# Shaping a nanobody against a DUF2380 protein

The starting design is a nanobody that rests its binding loops across the strands and neighbouring helices of a DUF2380 domain-containing protein from Methylobacteriaceae.

Target sequence: MVVLPIKLLDTSGEPTDQTSEHTERLARLADGLATNLTRSGLYRATVLPADNLRQDCPSEAVACLLKAAQTRGAELILVGVVHKSSTLIMQLWARLVDARSGQDLYSRDLNFRGDTDESWQRAERFLVAEIRDETIKVHGK

Starting nanobody: QLQLVESGGGLVQAGGSMRLSCAASRNYVIEYMGWHRQAPGKQRELVAKISVSSADYADSVKGRFTISRDNTKNTVYLQMNSLKVEDTAVYYCAADLPYGFQRYWGQGTQVTVSS

Predicted complex (target, then binder):
Amino acid sequence: MVVLPIKLLDTSGEPTDQTSEHTERLARLADGLATNLTRSGLYRATVLPADNLRQDCPSEAVACLLKAAQTRGAELILVGVVHKSSTLIMQLWARLVDARSGQDLYSRDLNFRGDTDESWQRAERFLVAEIRDETIKVHGK
Amino acid sequence: QLQLVESGGGLVQAGGSMRLSCAASRNYVIEYMGWHRQAPGKQRELVAKISVSSADYADSVKGRFTISRDNTKNTVYLQMNSLKVEDTAVYYCAADLPYGFQRYWGQGTQVTVSS
């Protein structure tokens, strides 16, 4: 599994510059997902570093992203987006994508309250649990 | 599945106005929404697209068409003013998810501009 850099969509209209805090939380979220999914024993998950993505796939073209994951020996791509819709209303949306076909295999959204280190870490833990439960169901059949 | 439900379209006189709407399923985070059109015997072309922060327009519609987005409803609108006969086409709603692994299309709505 390759975890892509997590995107932020900020539609809150909040005037405060939070770029530094969000950049750090996005990086920690990607690293945390890779680490905790690997610790589950169900995946070998690694982050595609943002610098490598910008070098290898500057346009983020689908064919390039699939090839970048395949070159890393990944069968799955984890795509994540954090959506900030107000000062306190947050959403974490995740997809598992087949690295060969680009097909979505799983999609999940989590609503969470607050834009803090703690609220983002709590959302990360919930997403890890959701992905584990979905994988157990698929493999158990 | 992400579904796109288009509304609007029909017959209008040249110089007239029309508004198109497209609603996407509310549980999806959509990076880009937009409109494409296909005139008879021509290729489908981008008309306008909108992200969270910016809108882009085809040169042929700049100053006449306005795209807007209601993120709370996952809905995009195309306000078409000063319509010309050459604007006659089937208009398709499109939605792009983040990282562009999938683009979703509406069924299309006919816009006919008569002189």
């Amino acid at each position: 599994m390759v975890v892509l850099p997590i995107k932020l969509l900020d539609t809150s209209g909040e005037p405060t510059d939070q770029t530094s805090e969000h950049t750090e939380r996005l990086a920690r979220l990607a690293d945390g997902l890779a680490t905790n999914l690997t610790r589950s024993g169900l995946y070998r998950a690694t982050v595609l570093p943002a610098d490598n993505l910008r070098q290898d796939c500057p346009s983020e073209a689908v064919a390039c992203l699939l090839k970048a994951a395949q070159t890393r020996g990944a069968e799955l791509i984890l795509v994540g987006v954090v959506h900030k819709s107000s000062t306190l209303i947050m959403q974490l949306w995740a997809r598992l994508v087949d690295a060969r076909s680009g097909q979505d295999l799983y999609s999940r959204d989590l609503n969470f309250r607050g834009d803090t280190d703690e609220s983002w870490q709590r959302a990360e833990r919930f997403l890890v649990a959701e992905i584990r439960d979905e994988t157990i169901k698929v493999h158990g059949k | 599945q992400l579904q796109l439900v288009e509304s609007g379209g029909g017959l209008v006189q040249a110089g007239g106005s029309m508004r198109l709407s497209c609603a996407a399923s509310r549980n999806y985070v959509i990076e880009y929404m937009g409109w494409h059109r296909q005139a008879p015997g021509k290729q489908r072309e981008l008309v306008a697209k909108i992200s969270v922060s910016s809108a882009d327009y085809a040169d042929s519609v700049k100053g006449r068409f306005t795209i807007s987005r209601d993120n709370t409803k996952n809905t995009v609108y195309l306000q078409m003013n000063s319509l010309k006969v050459e604007d006659t086409a089937v208009y398709y709603c499109a939605a792009d998810l983040p990282y562009g692994f999938q683009r979703y299309w509406g069924q299309g709505t006919q816009v006919t501009v008569s002189s």

Residues are numbered sequentially along each chain, not by an antibody scheme. CDR3 supplies most of the interface through L97, P98, Y99 and F101, while CDR1 adds V29 and a salt bridge from E31 to target K7. All structures and binding effects here are calculated, and only experiments could confirm them.

## 1. Q102->E

Binder Q102, in CDR3, has no lasting target contact. What does a negative charge do here?

Prediction: Binding is expected to stay about the same, so the starting design remains the current lead. E102 finds no partner and lies near the similarly charged target D104.

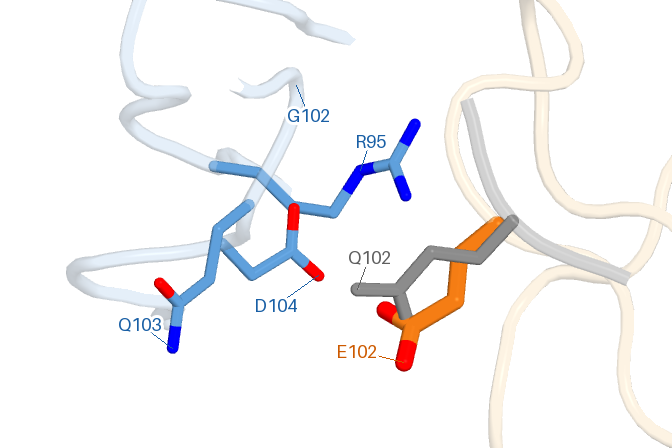
Q102->E, with the old side chain gray, the new one orange, and target residues including R95 and D104 blue. The close-ups each come from a single predicted structure, whose polar contacts are dashed; the text goes by what most predictions agree on, which may be fewer bonds.

## 2. Y99->F, G100->R

Binder Y99 nestles among target L4, K7, L53, E60, L65 and V79 and hydrogen-bonds to the P5 backbone; G100 grazes target V62. What if the hydroxyl goes and glycine becomes arginine?

Prediction: The pair is expected to hurt. No reliable pose emerges, so a lost hydrogen bond and crowding by arginine both remain possible causes.

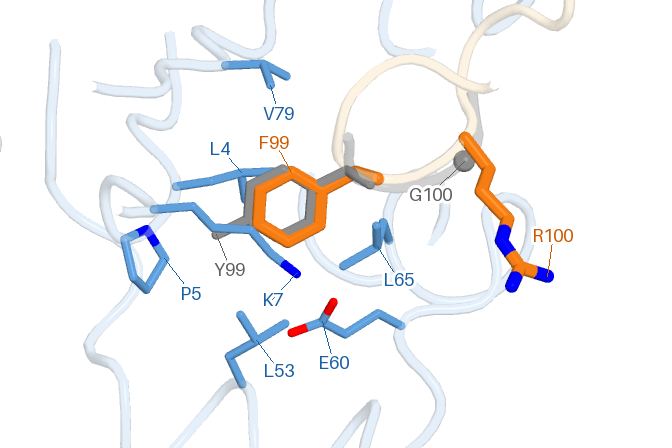
Y99->F and G100->R with target P5, K7 and L65.

## 3. V29->P

Binder V29 leans on target L9 and W93. How does proline compare?

Prediction: This candidate is predicted to bind better and becomes the current lead. P29 meets target V81 and W93, while binder R26 gains a salt bridge to target D109 and binder N27 a hydrogen bond to target Q91. Proline's constrained backbone may hold CDR1 in a suitable shape.

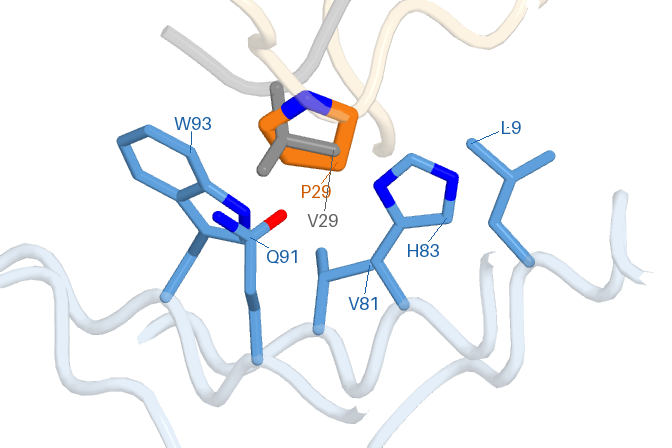
V29->P with target L9, V81 and W93.

## 4. I30->Q

Binder I30 only brushes target L9. What happens with polar glutamine?

Prediction: Binding is predicted to weaken sharply, with no dependable pose. So faint a contact cannot explain this; isoleucine may support the loop from within.

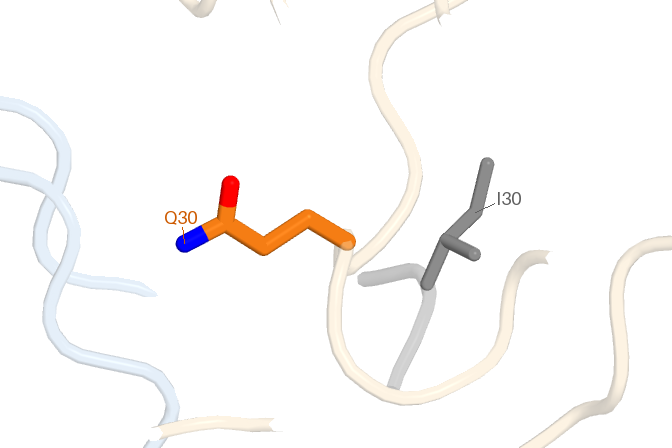
I30->Q laid onto the earlier design's pose, with no target residue near enough to draw.

## 5. L97->W

Binder L97 now rests against target R95. What does a large aromatic ring change?

Prediction: The replacement is expected to help and is carried forward. W97 spans target V79, V81, W93 and R95, probably covering this largely nonpolar strand surface more fully. Binder Q102 and Y104 also reach target R95.

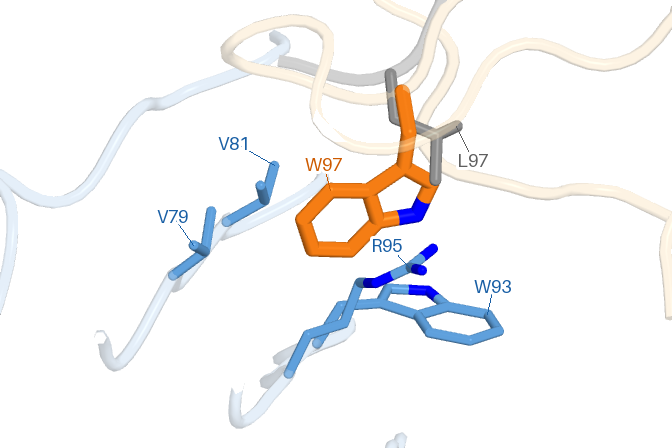
L97->W with target V79, V81, W93 and R95.

## 6. P29->V, D96->E, W97->L, Q102->M

Binder P29 and W97 share target V81 and W93, Q102 touches target R95, and D96 has no steady partner. What if all four change?

Prediction: This candidate is predicted to bind far worse. V29 still contacts the strands and M102 meets target D104, but L97 hardly reaches target R95, and binder Y104 loses its hydrogen bond there. Losing tryptophan plausibly contributes, though it is not isolated here.

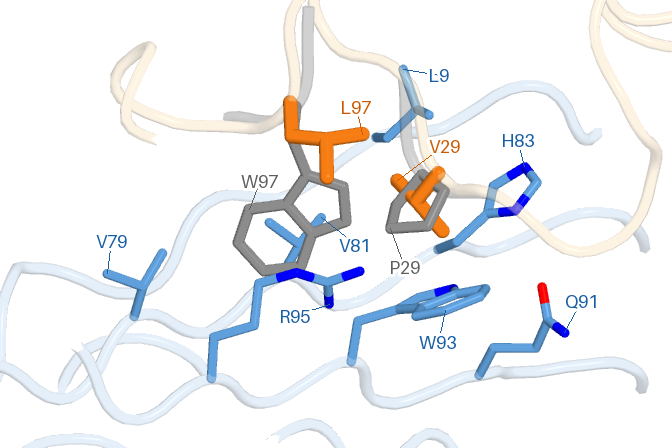
P29->V and W97->L with target V81, W93 and R95.

## 7. E31->S

Binder E31 lies along target K7 and pairs with its charge, but also sits near acidic target E60. How does small, neutral serine fare?

Prediction: Serine is predicted to weaken binding. It makes no lasting contact, suggesting that the interaction with K7 outweighs any repulsion from E60.

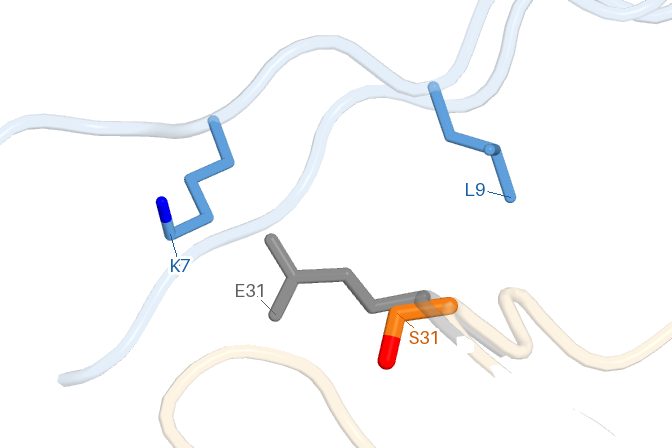
E31->S with target K7 and L9.

## 8. P29->N, I30->L

Binder P29 sits against target V81 and W93, while I30 skims target L9. What do asparagine and leucine bring?

Prediction: Together they are expected to hurt greatly. N29 hydrogen-bonds to target H83 but leaves W93, and binder E31 loses its packing against target K7. The new polar bond may not repay the disturbed CDR1 fit, though either replacement could be responsible.

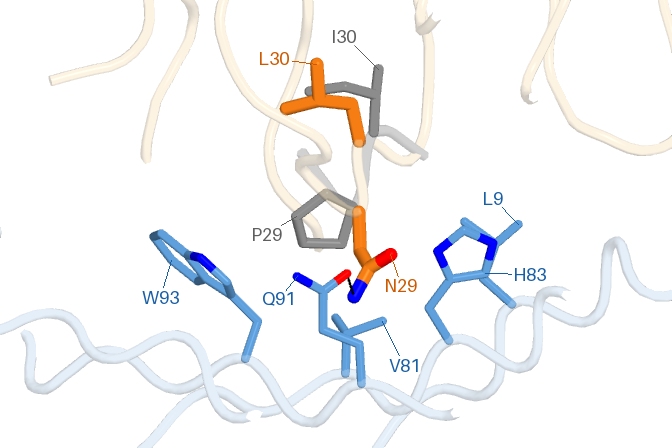
P29->N and I30->L with target L9, H83 and W93.

## 9. P29->T, E31->D, V52->G, Y99->W

Binder P29 contacts target V81 and W93, E31 pairs with target K7, V52 grazes target D10 and T11, and Y99 bonds to target P5. What follows from replacing them together?

Prediction: The combination is predicted to bind much worse. Tryptophan may be too bulky for the tyrosine site, but without a trustworthy pose the cause stays open.

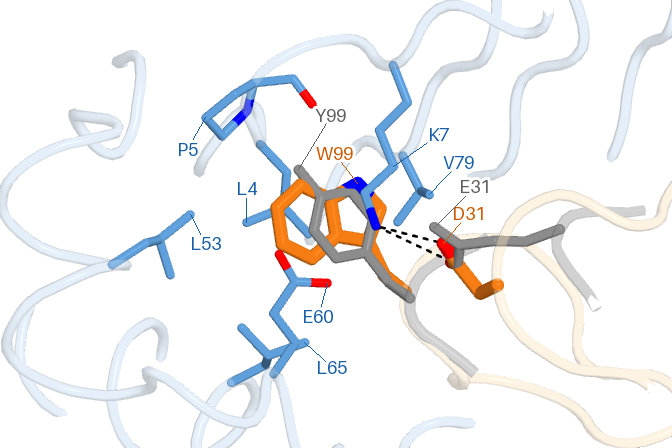
Y99->W and E31->D with target P5, K7 and E60.

## 10. V52->I, S53->T, D56->E, Q102->E

In CDR2, V52 just reaches target D10 and T11, while S53 and D56 lack steady partners; in CDR3, Q102 touches target R95. What do slightly larger CDR2 residues and an added charge do?

Prediction: The set is predicted to strengthen binding and becomes the current lead. I52 settles against target L9 and T11, T53 and E56 remain free, and E102 forms a salt bridge with target R95. That bridge is absent in candidate 1, so context may matter, but no single replacement can take the credit.

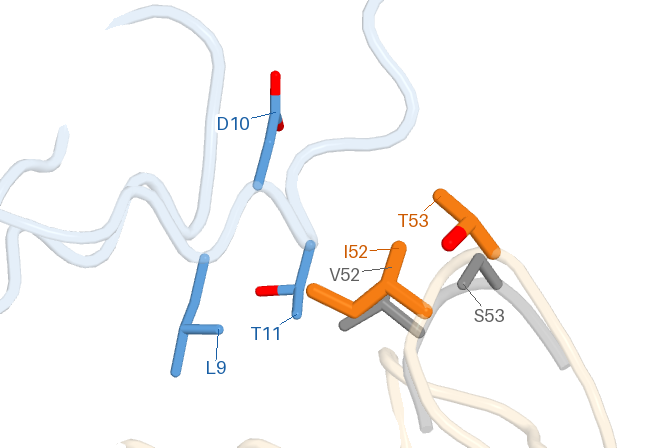
V52->I and S53->T with target L9, D10 and T11.

## 11. E31->D

Binder E31 meets target K7 through both packing and charge. What if the acid is one carbon shorter?

Prediction: Shortening it is expected to hurt. D31 keeps the salt bridge but loses the packing, so length apparently matters alongside charge.

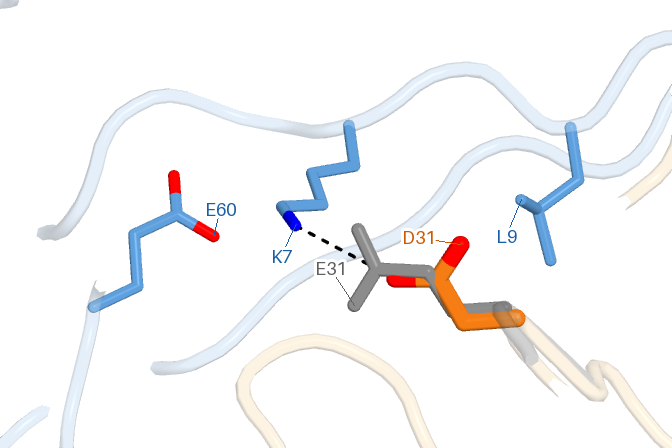
E31->D with target K7, L9 and E60.

## 12. E31->Y

How does tyrosine fare in place of binder E31, the charged partner of target K7?

Prediction: Binding is predicted to weaken greatly. Y31 lies against K7 without a salt bridge, suggesting that packing alone is insufficient.

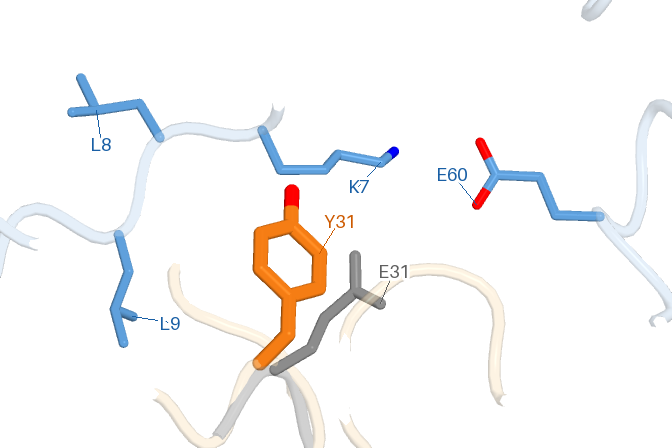
E31->Y with target K7, L9 and E60.

## 13. S54->V, F101->L

Binder S54 has no regular contact, while F101 touches target V62, L65, V79 and V97. What happens when both become aliphatic?

Prediction: This candidate is predicted to bind better and takes over as the current lead. V54 stays free, L101 keeps only target V62 and V79, and target L9 gains binder P98 while losing binder I52. These contacts do not clearly explain the gain.

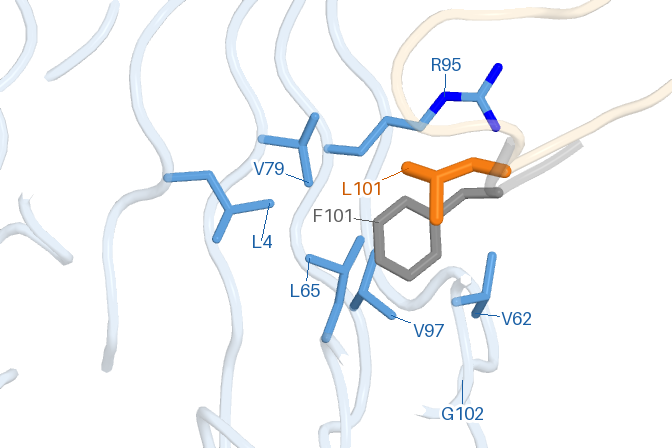
F101->L with target V62, L65, V79 and V97.

## 14. P98->L

Binder P98 rests on target L9 and V81. What does a longer, more flexible hydrophobic residue do?

Prediction: Leucine is expected to hurt. It reaches target V79, G80, V81 and R95, but binder W97 loses V79 and R95. Removing proline may reshape the loop at its neighbour's expense.

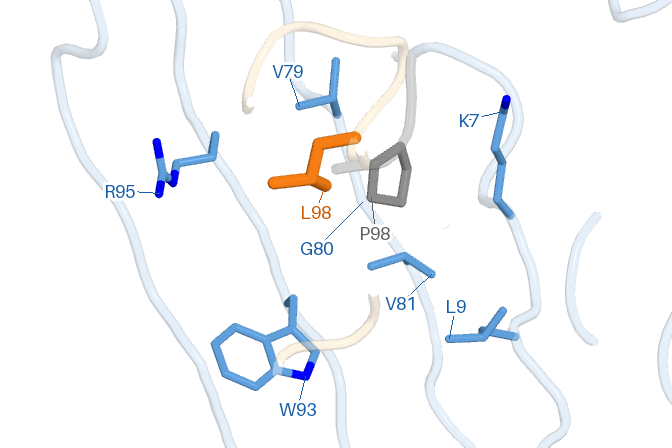
P98->L with target L9, V79, V81 and R95.

## 15. P98->K

What if lysine takes binder P98's place against target L9 and V81?

Prediction: Lysine is predicted to weaken binding severely, and no convincing pose results. It probably both loosens the loop and puts a charge on a nonpolar patch.

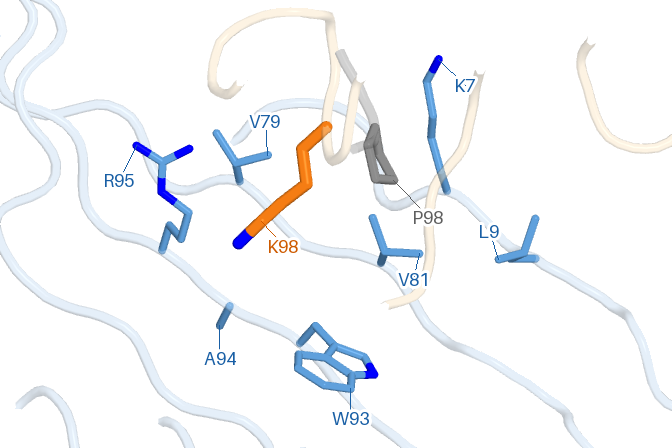
P98->K with target L9, V81 and R95.

## 16. W97->L

Binder W97 covers target V79, V81 and R95. What does returning to leucine do on its own?

Prediction: The candidate is predicted to bind worse. L97 holds no steady contact, and binder L101 and E102 lose some packing too, suggesting that the broad ring helps seat CDR3.

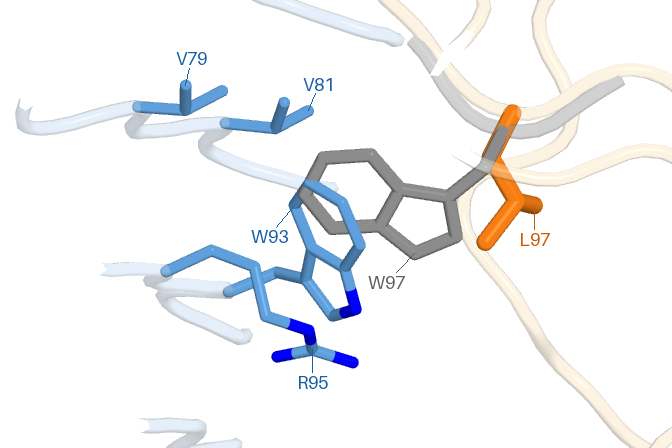
W97->L with target V79, V81 and R95.

## 17. Y99->I

Binder Y99 still sits among target L4, K7, L53, E60, L65 and V79, bonded to the P5 backbone. How does isoleucine compare?

Prediction: It is expected to hurt badly. There is no reliable pose to inspect, but isoleucine lacks the reach and hydroxyl that probably anchor tyrosine.

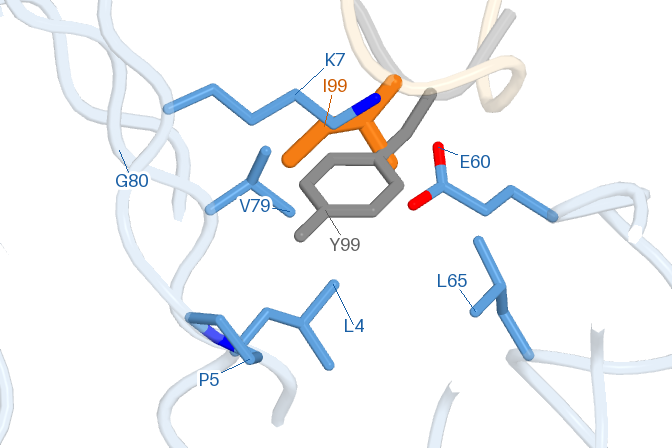
Y99->I with target L4, P5, K7 and L65.

## 18. E31->W

Binder E31 now touches target L9 as well as its salt-bridge partner K7. What does tryptophan do here?

Prediction: This candidate is predicted to bind far worse. W31 contacts target K7, L8 and L9, but the salt bridge disappears and CDR3 loses some packing. Bulk likely compounds the missing charge.

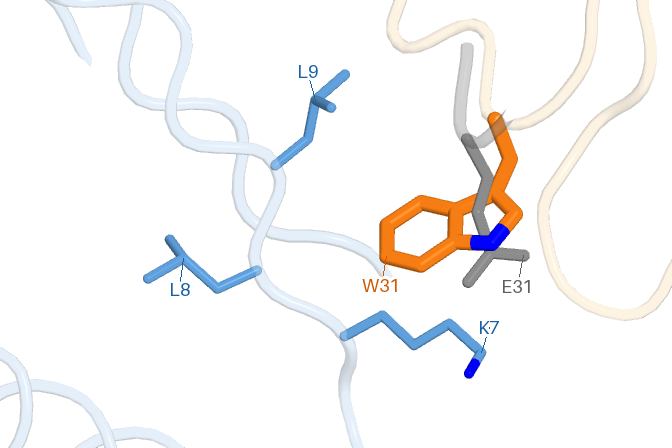
E31->W with target K7, L8 and L9.

## What this target wants

Candidate 13 is the best overall and is predicted to bind far better than the start. It carries V29->P, V52->I, S53->T, S54->V, D56->E, L97->W, F101->L and Q102->E.

Final nanobody: QLQLVESGGGLVQAGGSMRLSCAASRNYPIEYMGWHRQAPGKQRELVAKISITVAEYADSVKGRFTISRDNTKNTVYLQMNSLKVEDTAVYYCAADWPYGLERYWGQGTQVTVSS

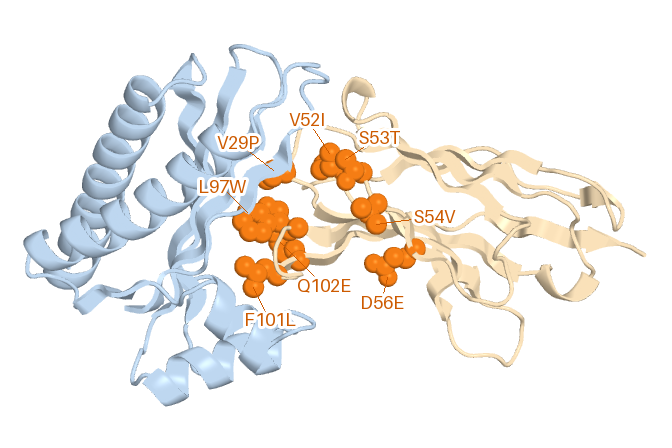
The final complex, with the target pale blue, the binder pale orange, and side chains that differ from the start as orange spheres.

The predictions favor a CDR3 with a broad aromatic W97 over target V79, V81 and R95, a compact P98 against target L9 and V81, and Y99 reaching the target's P5 backbone. In CDR1 they favor proline at 29 beside target W93, isoleucine at 30, and glutamate at 31, whose length and charge both suit target K7. Hydrophobic L101 beside target V62 and acidic E102 beside target R95 also fit, although their gains come only alongside other replacements.

The predictions argue against shortening, neutralizing or enlarging binder E31, putting glutamine at 30, shrinking W97, or giving up P98 or Y99. A larger side chain that makes new contacts can still be a poor trade if its neighbours lose theirs.